The target is a Bacillus protein containing the C-terminal domain of the global transcriptional regulator CodY.

Target sequence: MIISTTTEVIAKCLSRSEGFAVREFFNAIKGEEKGKICIKTLSATNSITVAALRKLEIVGIIKTRSLGVKGTNYQILNMAALQDVVRNLKI

Starting nanobody, numbered sequentially along the chain: EVQLLESGGGLVQPGGSLRLSCAASGFTGPILVEYWVRQAPGKGPEWVSTIFVRDGSTYYADSVKGRFTISRDNSKNTLYLQMNSLRAEDTAVYYCAKITLSGGRLGKEYRGQGTLVTVSS

Predicted starting complex, target first:
């Protein structure tokens, strides 16, 4: 089975607002496989962003760790899959 | 060897119900996502429903919302699709699929052989 079917299924499980949050996250990391971002600077609310990123984390595309007011550490475990999810968003 | 076996398909009249089952064996890693896909004759595959194993959250295609319910029995390692208020357009081969974690990354997808559902008067 191909990975693109998996990413298509994941994309279908994101709401429109969650899709926007994933796209903003992808743009914010600027291709870096590790880093820190401030989720509050993204256009989606914190709760929508957290819910969206959790779905990516559950399936092993990313890992995140909140640092509280200092932001969120991220690691992209599968950049190709993340790109595919973004491409398949309904937004 | 990983095996997925769908069952519960058959011929049913419009408005009827069927329950599909997907029994799994041979998995060696955690299962993250389970879902149903269907393929009608002469058409491409259509996603039906997904369940995320860890938190139990469920998702449905608009075409089946309110009529179909995805669930699983953790003790039996079995995935279910309860299909109610069936319509002719639900006629398809239904496949279960499961996604595992592999090496801490998005893992391999496994798909069963399918079970035929025919909705006809």
């Amino acid at each position: 089975m191909i990975i693109s079917t998996t990413t298509e299924v994941i994309a279908k499980c994101l709401s429109r607002s969650e899709g926007f949050a994933v796209r903003e996250f992808f743009n914010a990391i600027k291709g870096e496989e590790k880093g820190k971002i401030c989720i509050k600077t993204l256009s989606a609310t914190n709760s929508i962003t957290v819910a969206a990123l959790r779905k990516l984390e559950i399936v092993g595309i990313i890992k995140t760790r909140s640092l509280g007011v200092k932001g969120t550490n991220y690691q992209i475990l599968n950049m190709a899959a993340l790109q595919d999810v973004v491409r398949n968003l309904k937004i | 060897e990983v095996q997925l076996l769908e069952s519960g398909g058959g011929l049913v009249q419009p408005g009827g119900s069927l329950r599909l089952s997907c029994a799994a064996s041979g998995f060696t890693g955690p299962i993250l996502v389970e879902y149903w896909v269907r393929q009608a004759p002469g058409k491409g595959p259509e996603w039906v429903s997904t369940i995320f194993v860890r938190d139990g959250s469920t998702y449905y295609a608009d075409s089946v919302k309110g009529r179909f319910t995805i669930s699983r029995d953790n003790s039996k390692n079995t995935l279910y699709l309860q299909m109610n208020s069936l319509r002719a357009e639900d006629t398809a081969v239904y496949y279960c699929a499961k996604i595992t974690l592999s090496g801490g990354r998005l893992g391999k997808e496994y798909r069963g052989q399918g079970t035929l559902v025919t909705v006809s008067s």

All structures and outcomes here are computed predictions, not measurements.

## Variant 1: positions 33 and 52

The binder takes methionine in place of Val33, which grazes target Val59, and leucine in place of Phe52, which rests against target Ile10, Cys13 and Ile58. Predicted affinity comes out ahead of the starting design, making this variant the incumbent. Met33 reaches target Val9 and Ile10, while Leu52 keeps only Ile58. Binder Leu106 also gains target Ile10, and binder Glu109 hydrogen-bonds to target Thr6. Better coverage of this helix may explain the pair's gain.

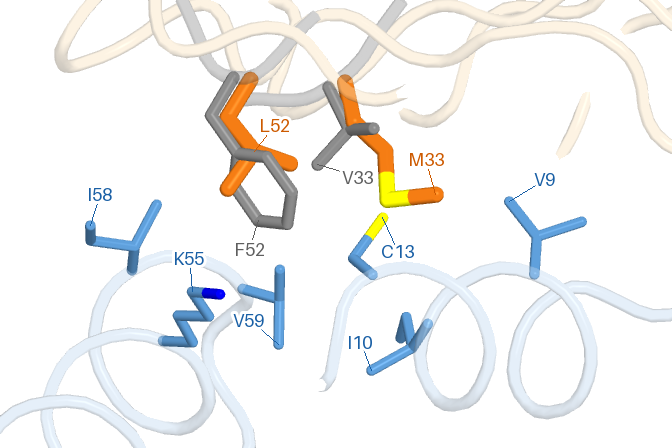
Met33 and Leu52 near target Val9, Ile10 and Ile58, with old side chains gray, new ones orange and target residues blue. These views use one predicted model apiece and draw its polar contacts as dashes; the text counts only contacts that most of the models share.

## Variant 2: positions 33 and 105

Tryptophan goes in place of Met33, which contacts target Val9 and Ile10, and valine in place of Arg105, which hydrogen-bonds to target Leu77's backbone. The modelled grip loosens sharply. Trp33 adds target Cys13 and Val59, and Val105 meets target Asn78, but the hydrogen bonds to target Leu77 and Thr6 disappear. The added bulk apparently cannot compensate.

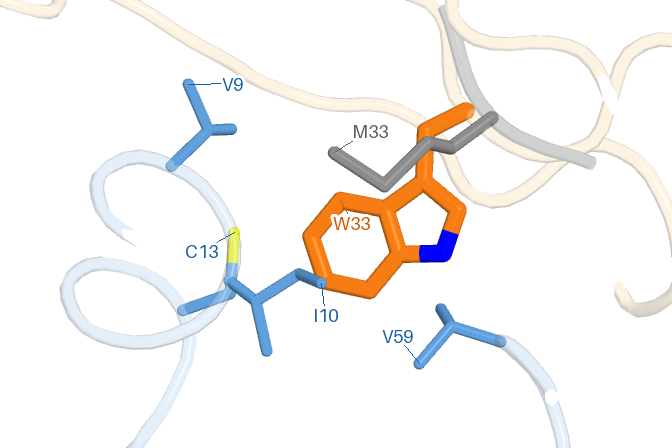
Tryptophan at 33 beside target Val9, Ile10, Cys13 and Val59.

## Variant 3: positions 35, 55, 99 and 104

The swaps are valine in place of Tyr35, serine in place of Ile99, and tyrosine in place of both Asp55 and Gly104. Tyr35 contacts target Val9 and Ile99 target Thr6; Asp55 skims target Ile58, and Gly104 target Gly60 and Leu77. Predicted binding decreases. Val35 retains its partner, Ser99 hydrogen-bonds to Thr6, and the tyrosines meet Ile58 and Leu77. Shrinking positions 35 and 99 may outweigh these additions.

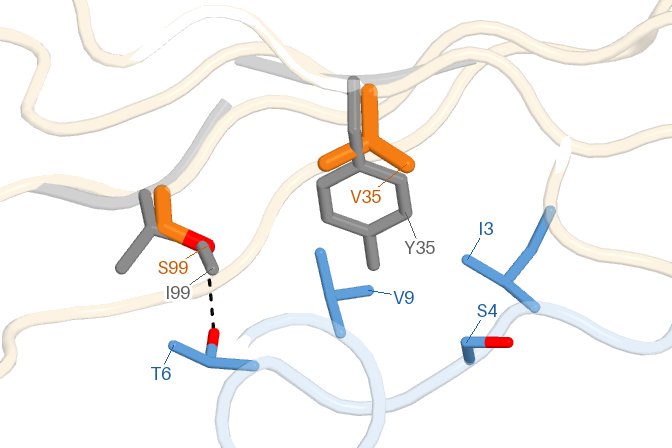
Valine at 35 and serine at 99 near target Thr6 and Val9.

## Variant 4: positions 31 and 99

Threonine goes in place of Ile31, which has no stable target contact, and valine in place of Ile99, which leans on target Thr6. Computed affinity comes out ahead of the incumbent, and both swaps are kept. Val99 still touches Thr6, now joined by binder Met33. The smaller valine may let the methionine settle closer, though Thr31 could also contribute.

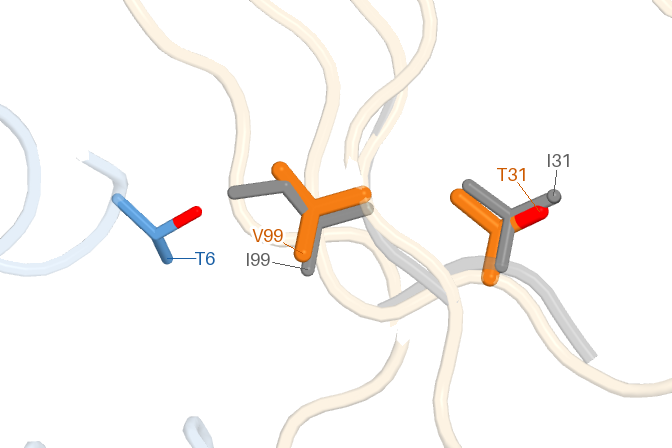
Valine at 99 and threonine at 31, with target Thr6.

## Variant 5: positions 33 and 106

This variant has alanine in place of Met33, which covers target Thr6, Val9 and Ile10, and isoleucine in place of Leu106, which sits loosely near target Thr6, Ile10 and Gly60. Its predicted hold weakens. Ile106 fits against target Thr6, Ile10 and Ile61, but Ala33 makes no lasting contact and binder Arg105 loses its hydrogen bond. Alanine is probably too short to replace methionine.

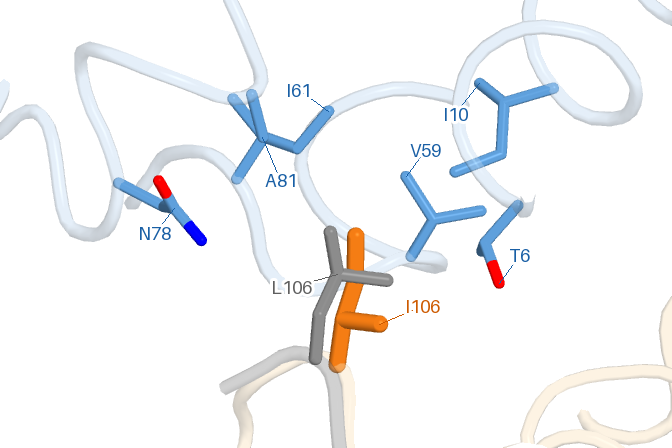
Isoleucine at 106 among target Thr6, Ile10 and Ile61.

## Variant 6: positions 105 and 106

Proline goes in place of Arg105, the partner of target Leu77, and asparagine in place of Leu106, which brushes the target around Ile10 and Gly60. The predicted change in binding is a large decrease. Pro105 only grazes target Asn78 and Ala81, while Asn106 contacts target Thr6 and bonds to it through its own backbone. Proline cannot donate arginine's hydrogen bond, and asparagine likely suits this partly hydrophobic patch poorly.

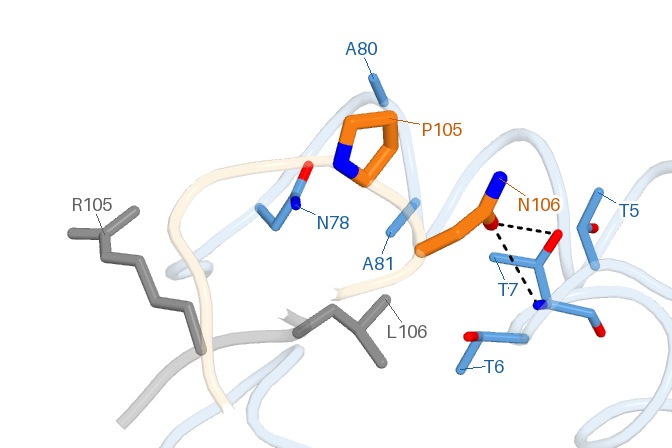
Pro105 and Asn106 near target Thr6, Asn78 and Ala81, with the old binder overlaid on the new pose.

## Variant 7: positions 101 and 102

CDR3 receives glutamine in place of Leu101 and isoleucine in place of Ser102, neither of which consistently touches the target. Expected affinity beats the incumbent's, and both swaps carry forward. The new residues also stay off the target, and binder Tyr95 and Arg111 release target Ile2. The contacts do not explain the gain.

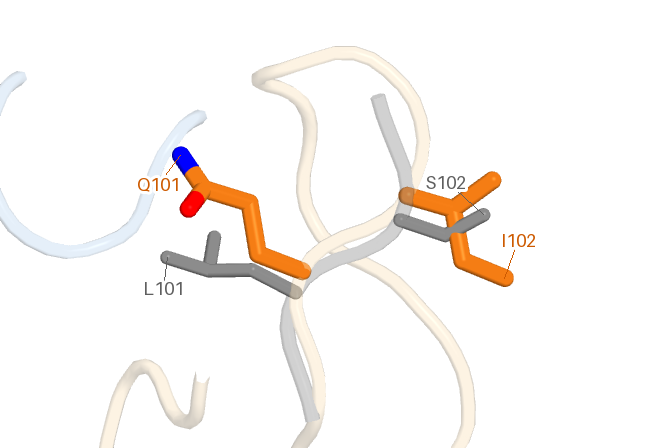
Glutamine at 101 and isoleucine at 102, with no target residue close enough to draw.

## Variant 8: positions 50, 55, 99 and 105

The binder takes serine in place of Thr50, glutamate in place of Asp55, isoleucine in place of Val99 and lysine in place of Arg105. The outgoing residues touch target Cys13, Ile58, Thr6 and Leu77, respectively. The computed grip becomes much looser. Ser50 only skims the target, and although the others keep their partners, hydrogen bonds to the backbones of target Leu77 and Thr6 vanish. Those losses may matter, but no swap is isolated.

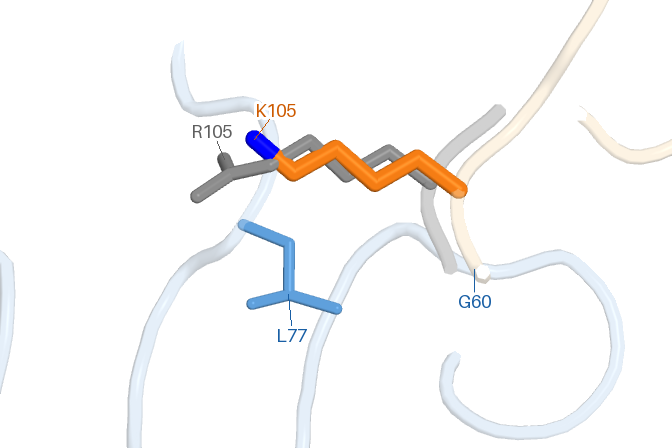
Lysine at 105 beside target Gly60 and Leu77.

## Variant 9: positions 104 and 106

Glutamate goes in place of Gly104, which grazes target Gly60 and Leu77, and valine in place of Leu106, which now contacts target Thr6 and Ile10 and shares a backbone hydrogen bond with Gly60. Predicted binding falls. Glu104 forms a salt bridge with target Lys63, but Val106 makes only glancing contacts. An exposed charge pair probably cannot repay the lost leucine interactions.

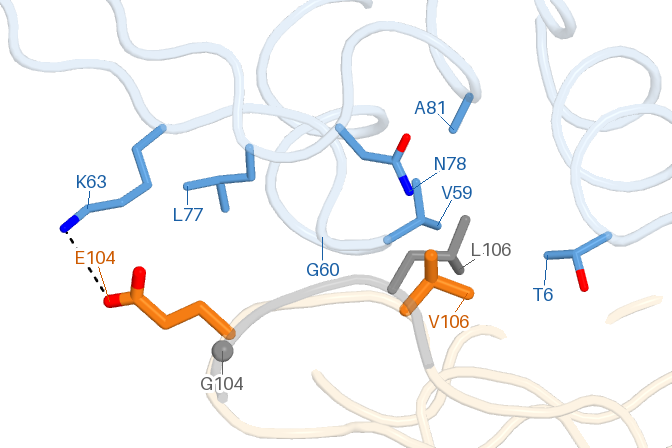
Glutamate at 104 and valine at 106 near target Thr6, Gly60 and Lys63.

## Variant 10: positions 35 and 106

The swaps are valine in place of Tyr35, which lies against target Val9, and threonine in place of Leu106, which spans target Thr6, Ile10 and Gly60. Modelled affinity comes out behind the incumbent. Val35 scarcely reaches Val9, and Thr106 has no stable partner. Both side chains seem too short.

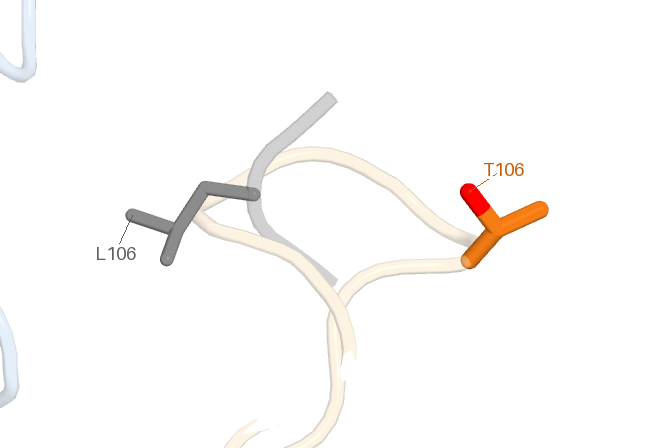
Threonine at 106, with the old binder overlaid on the new pose and no target residue close enough to draw.

## Variant 11: positions 54 and 106

Serine goes in place of binder Arg54, which rests on target Ile58, and proline in place of Leu106, which engages target Thr6, Ile10 and Gly60. The predicted hold slackens greatly. Ser54 hardly reaches Ile58, and Pro106 contacts only Gly60, without the hydrogen bond. Lost packing and proline's lack of a backbone NH are plausible causes.

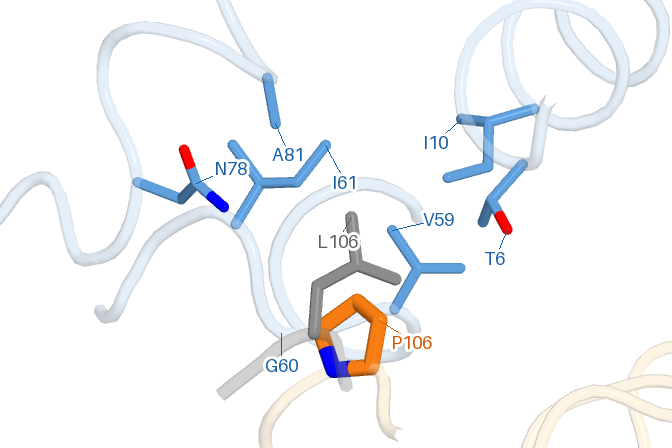
Proline at 106 near target Thr6, Ile10 and Gly60.

## Variant 12: positions 33 and 104

This variant has tryptophan in place of Met33, which covers target Val9 and Ile10, and isoleucine in place of Gly104, which brushes target Gly60 and Leu77. Computed binding decreases. Trp33 meets target Thr6, Ile10 and Val59, and Ile104 meets Leu77, but binder Leu106 and Glu109 lose interactions with Thr6. The large indole may displace its neighbours.

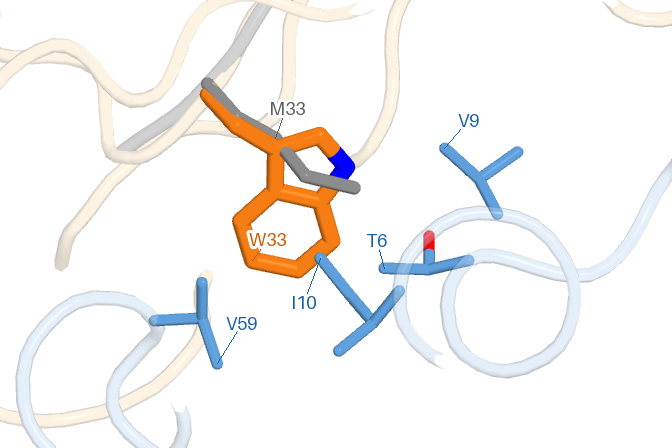
Tryptophan at 33 among target Thr6, Val9, Ile10 and Val59.

## Variant 13: positions 35 and 54

The binder takes leucine in place of Tyr35 and lysine in place of Arg54, which touch target Val9 and Ile58, respectively. Predicted affinity trails the incumbent's. Both contacts survive, but binder Glu109 loses its bond to target Thr6's backbone. Tyrosine's broad ring may fit better than leucine, though the contacts offer little explanation.

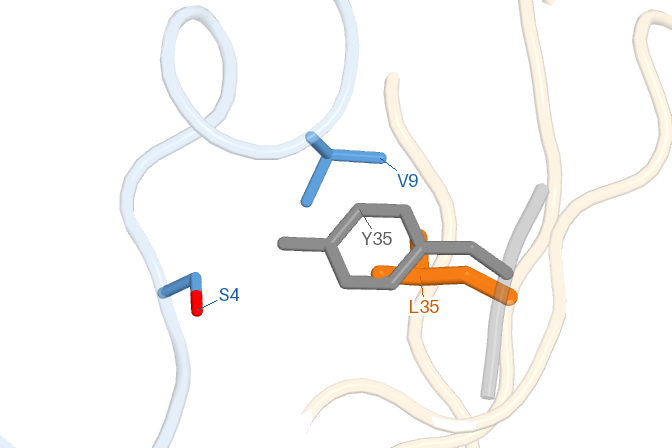
Leucine at 35 beside target Ser4 and Val9.

## Variant 14: positions 29, 54, 59 and 108

The binder receives phenylalanine in place of Gly29, lysine in place of Arg54, valine in place of Tyr59 and proline in place of Lys108. Its Arg54 touches target Ile58, its Tyr59 touches target Cys13 and Lys55, and the other two lack stable contacts. The modelled grip tightens, and all four swaps are kept.

Binder Lys54 retains Ile58 and binder Val59 retains Cys13, while Phe29 and Pro108 stay off the target. Binder Leu52 shifts to target Lys55, and binder Asp55 forms a salt bridge with target Arg54. This CDR2 rearrangement may underlie the gain. Lys54's presence here also points to Leu35 as the likelier liability in variant 13.

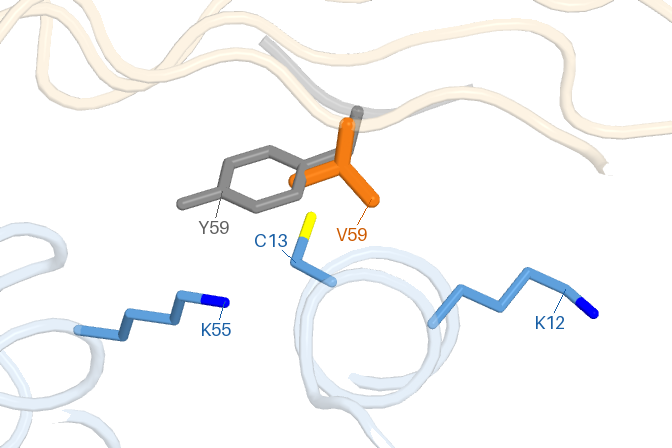
Valine at binder position 59 near target Lys12, Cys13 and Lys55.

## Variant 15: positions 33 and 99

Leucine goes in place of Met33, which contacts target Val9 and Ile10, and isoleucine in place of Val99, which contacts target Thr6. Predicted binding drops steeply. Ile99 keeps Thr6, but Leu33 only grazes the target and binder Leu52 leaves target Lys55. Branched leucine may lack methionine's reach, and undoing Val99 may add to the cost.

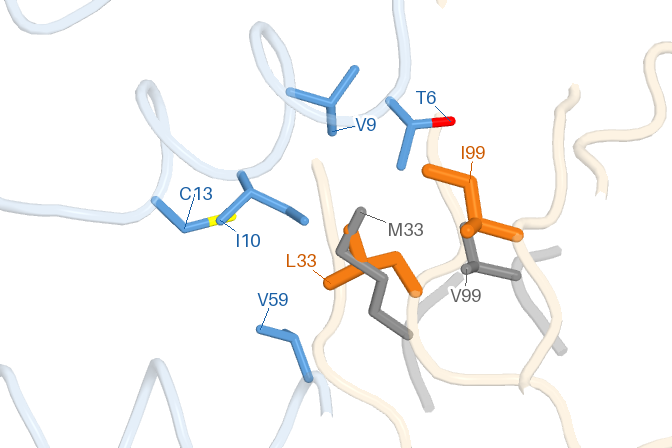
Leucine at 33 and isoleucine at 99 near target Thr6, Val9 and Ile10.

## Variant 16: positions 35 and 52

The swaps are glycine in place of Tyr35, which sits on target Val9, and tryptophan in place of Leu52, which sits on target Lys55. Expected affinity comes out far behind the incumbent. The binder cannot be placed reliably, so its contacts are unknown. A cavity at 35 and crowding at 52 are possible causes.

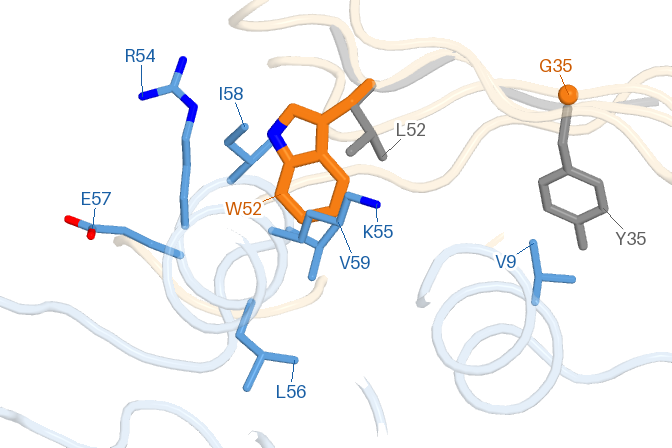
Gly35 and Trp52 overlaid on the earlier design's pose, near target Val9, Lys55 and Ile58.

## Variant 17: positions 35, 52, 59 and 106

The binder takes alanine in place of Tyr35, histidine in place of Leu52, glutamate in place of Val59 and tyrosine in place of Leu106. The first three outgoing residues touch target Val9, Lys55 and Cys13, respectively, and the last engages target Thr6, Ile10 and Gly60. The predicted grip loosens severely. The pose is too uncertain to interpret, perhaps because several hydrophobic contacts are disturbed together.

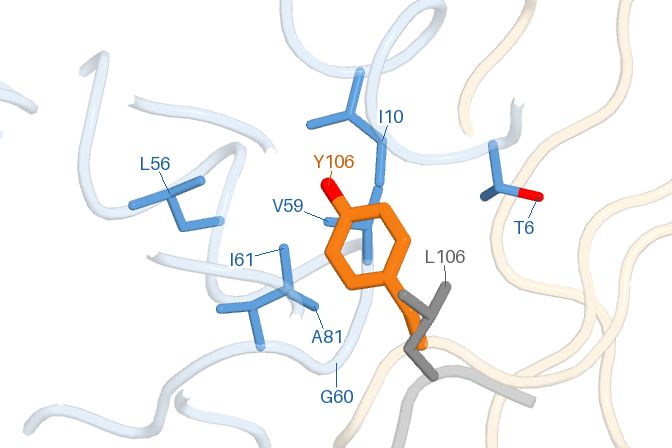
Tyrosine at 106 overlaid on the earlier design's pose, near target Thr6, Ile10 and Gly60.

## The resulting design

Variant 14 is the overall best, predicted to bind far better than the start, with a confidently modelled interface. It carries Phe29, Thr31, Met33, Leu52, Lys54, Val59, Val99, Gln101, Ile102 and Pro108.

Final sequence: EVQLLESGGGLVQPGGSLRLSCAASGFTFPTLMEYWVRQAPGKGPEWVSTILVKDGSTVYADSVKGRFTISRDNSKNTLYLQMNSLRAEDTAVYYCAKVTQIGGRLGPEYRGQGTLVTVSS

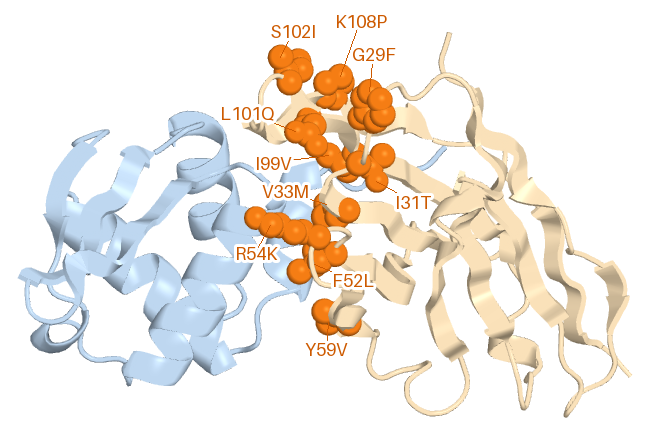
The final complex, with the target pale blue, the binder pale orange and changed side chains as orange spheres.

## What the predictions favor

Every variant combines swaps, so preferences at single positions are inferences. The predictions favor close hydrophobic coverage of the target helix bearing Thr6, Val9, Ile10 and Cys13. On the binder, that means flexible methionine at 33, aromatic tyrosine at 35, compact valines at 59 and 99, and leucine at 106, supported by Trp47 and Thr50. Binder Leu52 and Lys54 cover target Lys55 and Ile58.

Polar links surround this core in the model: binder Arg105 to target Leu77's backbone, binder Leu106's backbone to target Gly60, binder Glu109 to target Thr6, and binder Asp55 to target Arg54.

The predictions disfavor short, branched or very bulky residues at 33, smaller ones at 35, and a return to isoleucine at 99. Every variant replacing Arg105 or Leu106 falls behind, and those with proline fall far behind. New contacts from position 104 never offset the accompanying swaps, so avoid trading the core packing for contacts at the rim.